Researcher: The target is a polyketide cyclase, with this sequence: MVKSAESVVIARTAAEVFQYVADLRNEPNWHVDIARVPPETDPLPVVGKTYALKFKPFMGKTDGTFTALQVEPGARVEYRADFAGLQPWITYTVEPAGEGARFTRRVEMRPSGLKILMTPMMAFLVPRRNKAFVQNLKRTLES

The starting minibinder is: DAERRLEETIEFLEAMYRQFQEFKREFERERRRSGGEEYRRYSRRIREADAKADIIRRILSELRRRRRRRRRR

The predicted pose of the binder on its target:
Amino acid sequence: MVKSAESVVIARTAAEVFQYVADLRNEPNWHVDIARVPPETDPLPVVGKTYALKFKPFMGKTDGTFTALQVEPGARVEYRADFAGLQPWITYTVEPAGEGARFTRRVEMRPSGLKILMTPMMAFLVPRRNKAFVQNLKRTLES
Amino acid sequence: DAERRLEETIEFLEAMYRQFQEFKREFERERRRSGGEEYRRYSRRIREADAKADIIRRILSELRRRRRRRRRR
Repeated sequence: MVKSAESVVIARTAAEVFQYVADLRNEPNWHVDIARVPPETDPLPVVGKTYALKFKPFMGKTDGTFTALQVEPGARVEYRADFAGLQPWITYTVEPAGEGARFTRRVEMRPSGLKILMTPMMAFLVPRRNKAFVQNLKRTLES
Repeated sequence: DAERRLEETIEFLEAMYRQFQEFKREFERERRRSGGEEYRRYSRRIREADAKADIIRRILSELRRRRRRRRRR
């Protein structure tokens, strides 16, 4: 089991933060492992819809998908990802924090088969990457 | 069929071996920017990546021997 939850407080309203992170077209701006998202992608995910993404290579793979499982406008988006034989469970949450907002990115995945050998490396790397993503988001939105 | 499954398994393990080398290179870069306990944490992960890659290498050696035997017939 590999999992991480990282939070950051951003000097923007919850509505502003949510609108930005829910739009997957913005993902490459703060999530360094996402290289490209088609420009026709819905600016707010539709529950049940599957969205294509290009990733930084992992196991020689670059194509993956996010399927939207839940969308609470202004507050929460939940995805099931499918990439390189892994199916990460991803949640973005946004809540008011004083005059700003707290963004939390949660990711969880269970490597299976021979990929289990990568678990210690992934368990070490994923939280560090996740922390960098939320810090990048803060910098992007506050600049 | 059996030959195809063997070839697919070899290709998968080769991709895994390369991925462990990528983990190691990433950790080496991060280690150069770190010190103290953080440096030691990266060093441990590098050794773990090497150990896992070695396991993969040994499995590949055996599977490649099997592929050679099948191809001789």

Modeller: All structures and effects discussed here come from computation, not from experiment.

Researcher: The first round is I56Y, in the binder's second helix. Should it be considered a gain-of-binding variant?

Modeller: No, it is predicted to lose binding heavily. Binder Ile56 only grazes target Leu117, and with tyrosine there the binder cannot be placed reliably. The ring may be too bulky for this arrangement. The starting design remains the current lead.

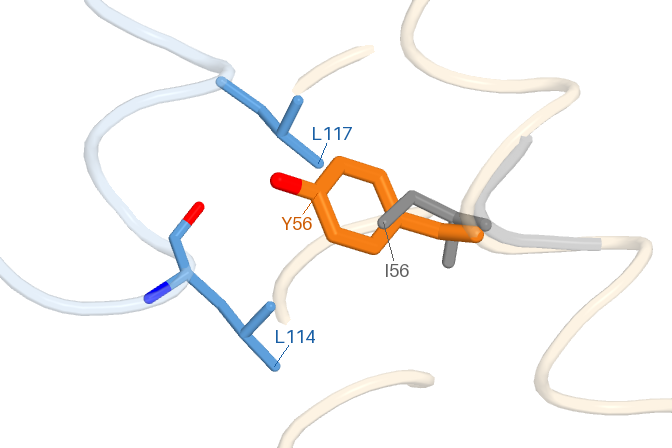
I56Y is overlaid on the earlier pose near target Leu114 and Leu117, with the old side chain gray, the new one orange and target residues blue. Only one of the repeated predictions is pictured each time, with dashes for its possible hydrogen bonds; the text counts only contacts that most of the models share.

Researcher: Does the R45V variant, also in the second helix, lose affinity for the target?

Modeller: No, it gains predicted affinity. Binder Arg45 rests against target Phe124, whereas valine touches both Phe124 and Met121. A compact nonpolar side chain probably suits this greasy patch better than a long charged one. Binder Glu48 also picks up target Pro120, although some first-helix contacts with target Leu114 and Met118 lapse. R45V is carried forward.

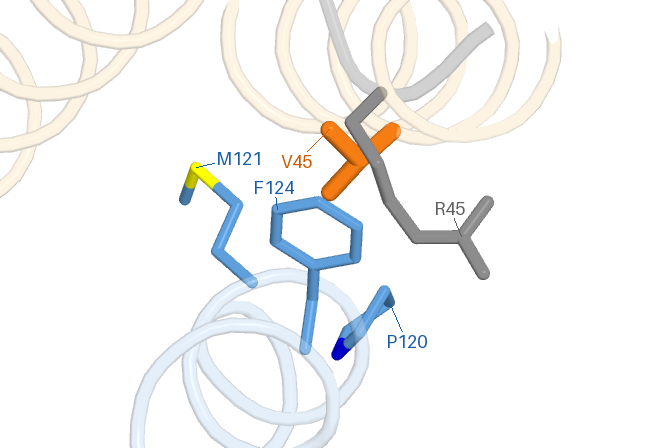
R45V is shown with target Pro120, Met121 and Phe124.

Researcher: Do F12W, Y42N, A49T and I55M together render the binder less effective?

Modeller: Yes, far less effective in the prediction, with no dependable bound arrangement. In the current lead, first-helix Phe12 meets target Met59, Leu114 and Lys115, while second-helix Tyr42, Ala49 and Ile55 meet target Phe124, Met121 and Leu117, respectively. Added bulk or polarity could disturb these largely nonpolar contacts, but no single replacement can be blamed. None is kept.

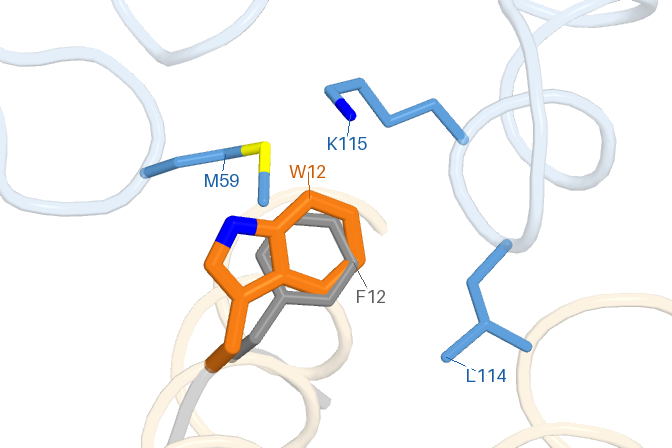
F12W is overlaid on the earlier pose beside target Met59, Leu114 and Lys115.

Researcher: Does R40E compromise recognition of the target?

Modeller: No, predicted recognition is essentially unaffected. Neither arginine nor glutamate at this second-helix position keeps a lasting contact with the target, which may explain why reversing the charge matters so little. The current lead is unchanged.

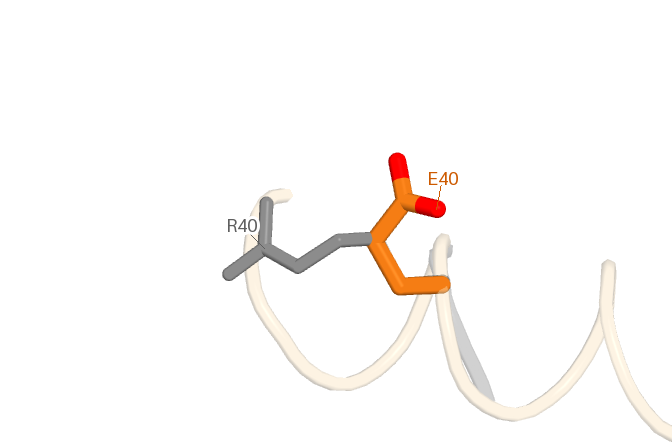
R40E is shown with no target residue near enough to draw.

Researcher: Should the combination of F12L, F23W, R40E and K52V count as a gain of binding?

Modeller: Yes, it is predicted to gain binding. In the binder's first helix, Trp23 keeps phenylalanine's contacts with target Phe58, Met121, Met122 and Leu125 and adds Met118, plausibly because its larger ring covers more hydrophobic surface. Binder Leu12 retains target Leu114 but gives up Met59 and Lys115. In the second helix, Val52 retains target Leu117 but drops Pro120, and binder Glu40 stays out of contact. The credit cannot be divided, and all four replacements join the current lead.

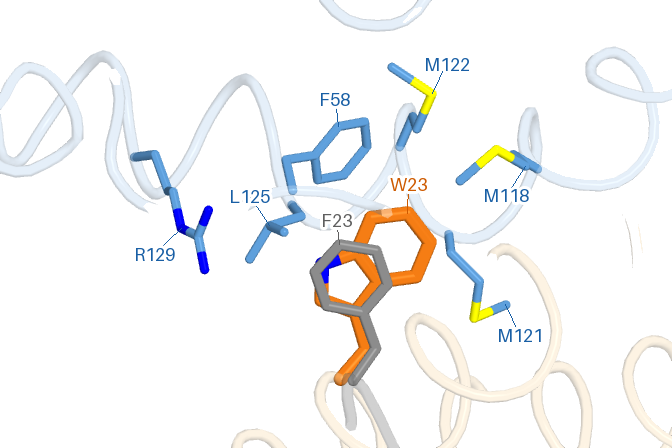
F23W is shown with target Phe58, Met118, Met121, Met122, Leu125 and Arg129.

Researcher: Does a variant with Q19M, E38Y, V45A and I56A lose affinity?

Modeller: Yes, much of the predicted affinity is lost. Methionine at first-helix position 19 still touches target Phe58 and Met59, but lacks glutamine's hydrogen bond to the Met59 backbone. In the binder's second helix, Tyr38 forfeits the salt bridge to target Arg128, Ala45 no longer reaches target Met121, and Ala56 still only skims target Leu117. Losing two polar anchors is a likely contributor, though neither is tested alone. The set is dropped.

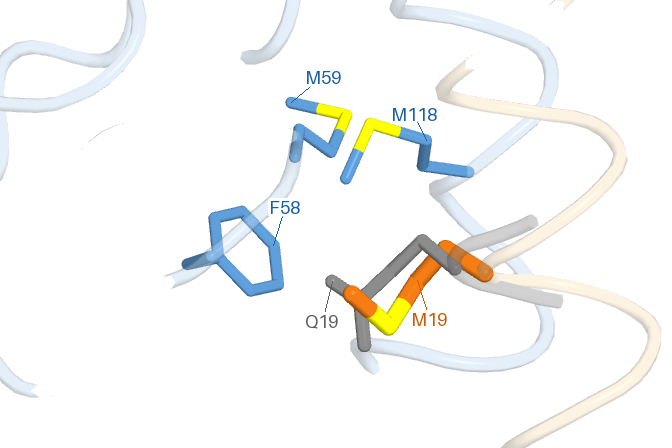
Q19M is shown with target Phe58, Met59 and Met118.

Researcher: Do W23L, E38Q, V45L and E48Y make the binder less effective?

Modeller: Yes, it is modelled as less effective. Binder Leu23 holds target Met121 and Leu125 but loses Phe58, Met118 and Met122. The salt bridges from binder positions 38 and 26 to target Arg128 and Arg129 also disappear. Binder Leu45 keeps valine's partners, and Tyr48 adds a hydrogen bond to the backbone of target Leu117, apparently too little to compensate. The current lead stands.

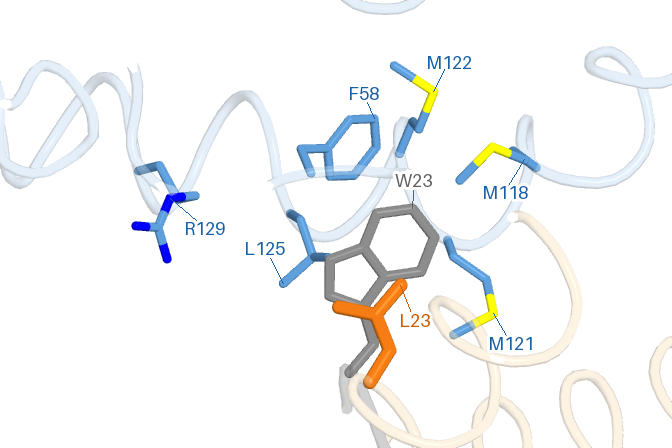
W23L is shown with target Phe58, Met118, Met121, Met122 and Leu125.

Researcher: Do M16F, Q19K, E38M and E48P compromise recognition?

Modeller: Yes, predicted recognition is severely compromised, and no trustworthy complex emerges. In the current lead, first-helix Met16 nestles among target Met59, Leu114, Leu117 and Met118, where a rigid ring may fit poorly. The binder also gives up the hydrogen-bonding amide of Gln19 and the charge of Glu38, while proline at 48 could distort its second helix. Any of these might contribute, and none is kept.

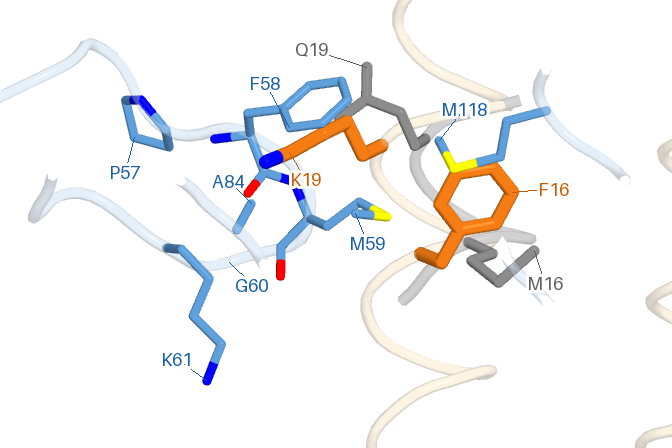
M16F and Q19K are overlaid on the earlier pose near target Pro57, Phe58, Met59 and Met118.

Researcher: Is a variant with W23I, Y42D, V45L and V52M a gain of binding?

Modeller: No, predicted binding falls sharply. Binder Ile23, like leucine, reaches only target Met121 and Leu125. Binder Asp42 trades tyrosine's contact with target Phe124 for a salt bridge to Arg128, while binder Glu38 loses its own bridge there. Binder Leu45 loses target Met121, and Met52 stays on target Leu117. The new charge pairing seems a poor substitute for aromatic packing, although the effects are entangled. The current lead stays.

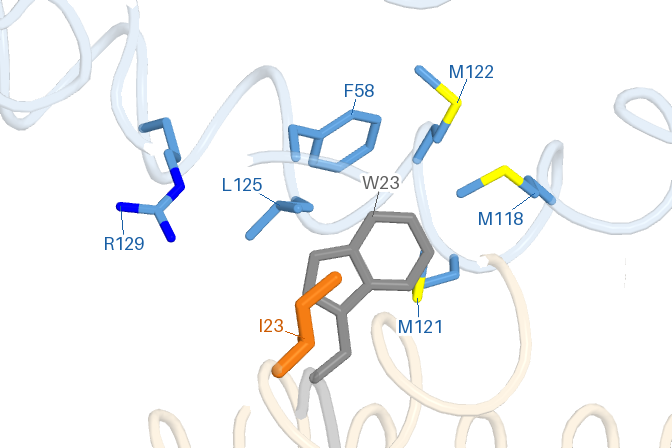
W23I is shown with target Phe58, Met118, Met121, Met122 and Leu125.

Researcher: Does the L13W variant, in the first helix, lose affinity?

Modeller: Yes, computed affinity is lost. Tryptophan keeps leucine's contact with target Leu114 and extends to Leu117, but binder Val52 loses that same Leu117, and binder Glu48 loses target Met121. The large ring may be displacing the second helix's contacts. The binder keeps Leu13.

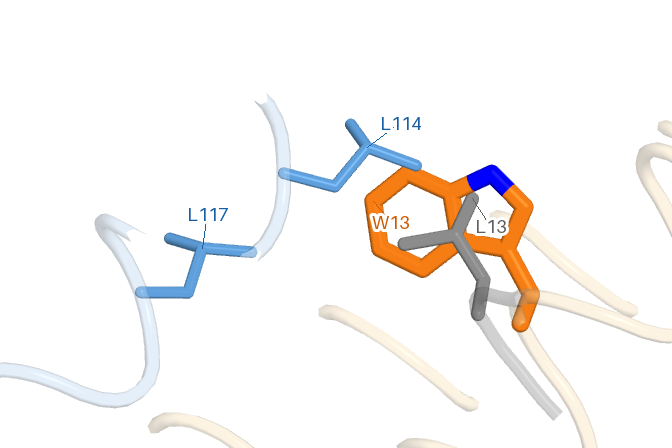
L13W is shown with target Leu114 and Leu117.

Researcher: Does V52W render the binder less effective at binding the target?

Modeller: Yes, it is expected to be less effective. Binder Val52 touches target Leu117; tryptophan adds target Pro120, while binder Glu48 parts from target Met121. The ring may crowd this stretch of the second helix, so touching more residues need not mean a better fit. Valine is retained.

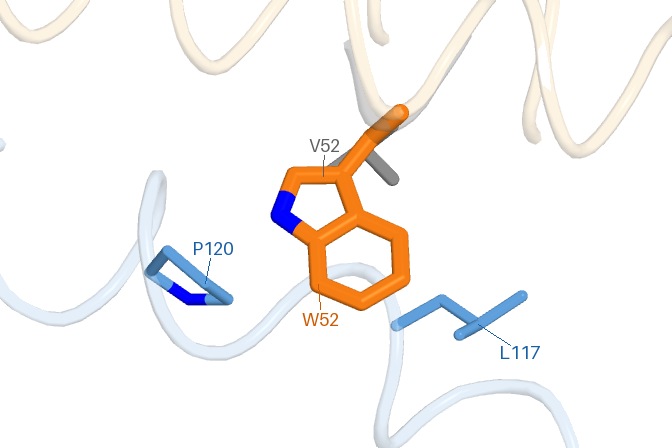
V52W is shown with target Leu117 and Pro120.

Researcher: Do A15T, Y42V, I55V and I56K compromise recognition?

Modeller: Yes, modelled recognition suffers greatly. Binder Thr15, in the first helix, still meets target Met59, and binder Val42 still meets target Phe124. Binder position 55 has no stable contact either way, and Lys56 now lies against target Leu117. These contacts do not explain so large a loss. The set is discarded.

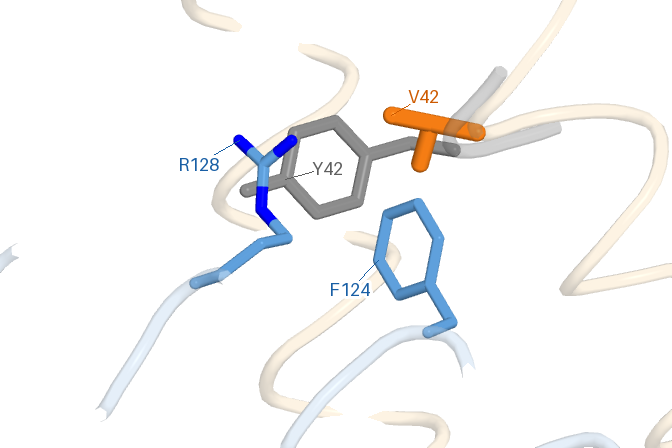
Y42V is shown with target Phe124 and Arg128.

Researcher: Should F20T, in the first helix, be considered a gain-of-binding variant?

Modeller: Yes, it gains predicted binding. Binder Phe20 touches target Met118 and Met121, and threonine keeps only Met121. However, binder Phe27 and Val52 now reach target Met121, although binder Glu48 leaves it, and binder Ile55 reaches target Leu117. Removing a bulky ring plausibly lets both helices settle against the target. F20T enters the current lead.

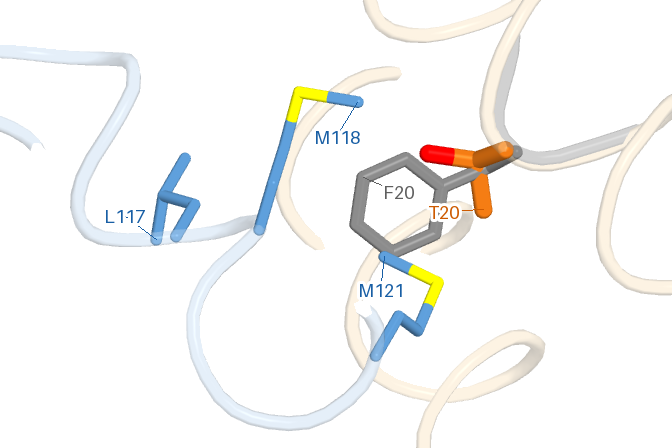
F20T is shown with target Leu117, Met118 and Met121.

Researcher: Does a variant with Q19K, E26D, A49H and I56Y lose affinity?

Modeller: Yes, predicted affinity drops steeply, and the binder sits differently. Its Lys19 bonds to the backbone of target Pro57, whereas glutamine bonds to Met59. Binder Asp26 keeps the bridge to target Arg129 but lies near the like-charged target Asp33. Binder position 49 moves from target Met121 to Leu125, and binder Tyr56 bonds to the target backbone at Leu117, Met118 and Met121. Bulk at 49 and 56 may force this shift. None is adopted.

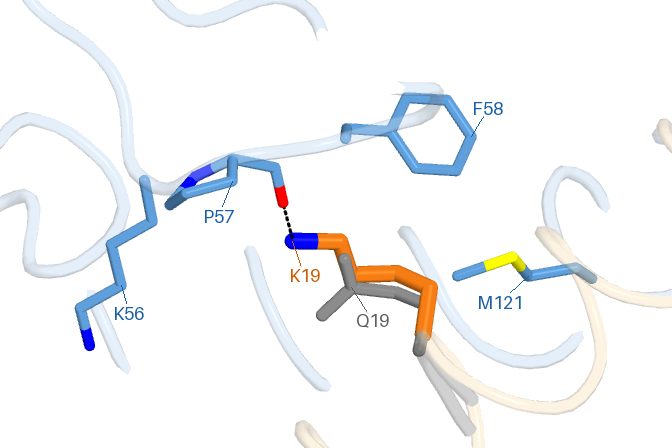
Q19K is shown near target Lys56, Pro57, Phe58 and Met121, with the old binder overlaid on the new pose.

Researcher: Does F27M make the binder less effective?

Modeller: No, it is predicted to be about equally effective. Methionine at this first-helix position keeps target Phe124 and Leu125 while losing Met121. A flexible hydrophobic chain apparently does much of the ring's job. The current lead keeps Phe27.

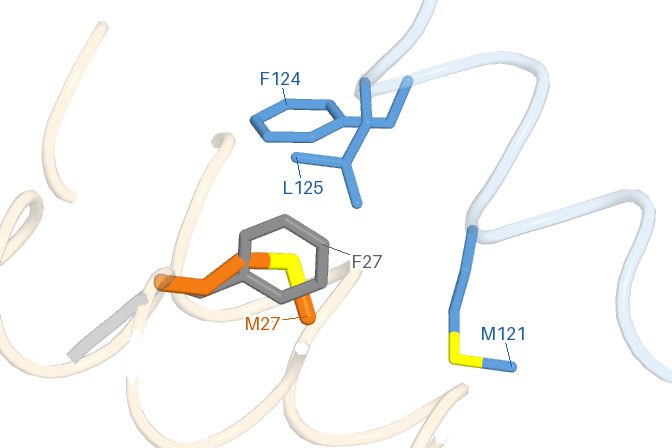
F27M is shown with target Met121, Phe124 and Leu125.

Researcher: Does E22I compromise recognition of the target?

Modeller: No, computed recognition is about the same. Neither side chain at this first-helix position consistently touches the target, and a new contact between binder Met16 and target Lys115 brings no evident benefit. The binder keeps Glu22.

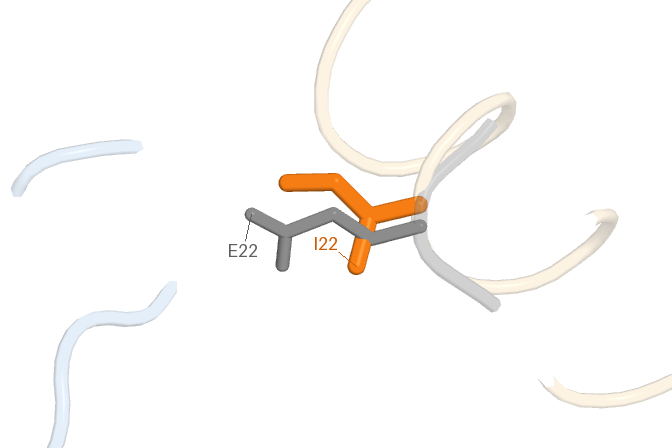
E22I is shown with no target residue near enough to draw.

Researcher: Which design is best overall?

Modeller: The one carrying F12L, F20T, F23W, R40E, R45V and K52V. It is predicted to bind far better than the start, with a confidently modelled interface.

Its sequence is: DAERRLEETIELLEAMYRQTQEWKREFERERRRSGGEEYERYSRVIREADAVADIIRRILSELRRRRRRRRRR

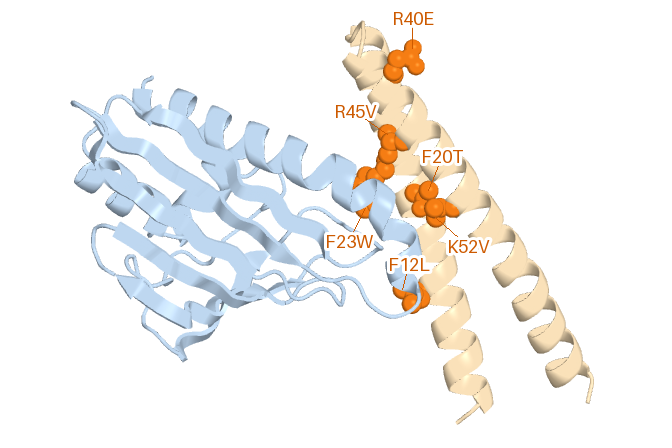
The whole final complex shows the target in pale blue, the binder in pale orange and side chains that differ from the start as orange spheres.

Researcher: What does this target want from a binder?

Modeller: The predictions favor nonpolar cover for the target's helical surface from Leu114 to Leu125, centered on Met121, and for its loop residues Phe58 and Met59. On the binder, that means a large aromatic at 23, compact side chains at 20, 45, 49 and 52, and hydrophobic support from Leu12, Leu13, Met16, Tyr42, Ile55 and phenylalanine or methionine at 27. Only Thr20 and Val45 are isolated as improvements.

Around that core, the favored designs keep binder Gln19 bonded to the target's Met59 backbone, and binder Glu26 and Glu38 paired with target Arg129 and Arg128. Binder positions 22 and 40 tolerate the replacements tried. The predictions disfavor tryptophan at 13 or 52, tyrosine at 56, and combinations that shrink the binder's Trp23, replace its Tyr42 or remove its polar anchors.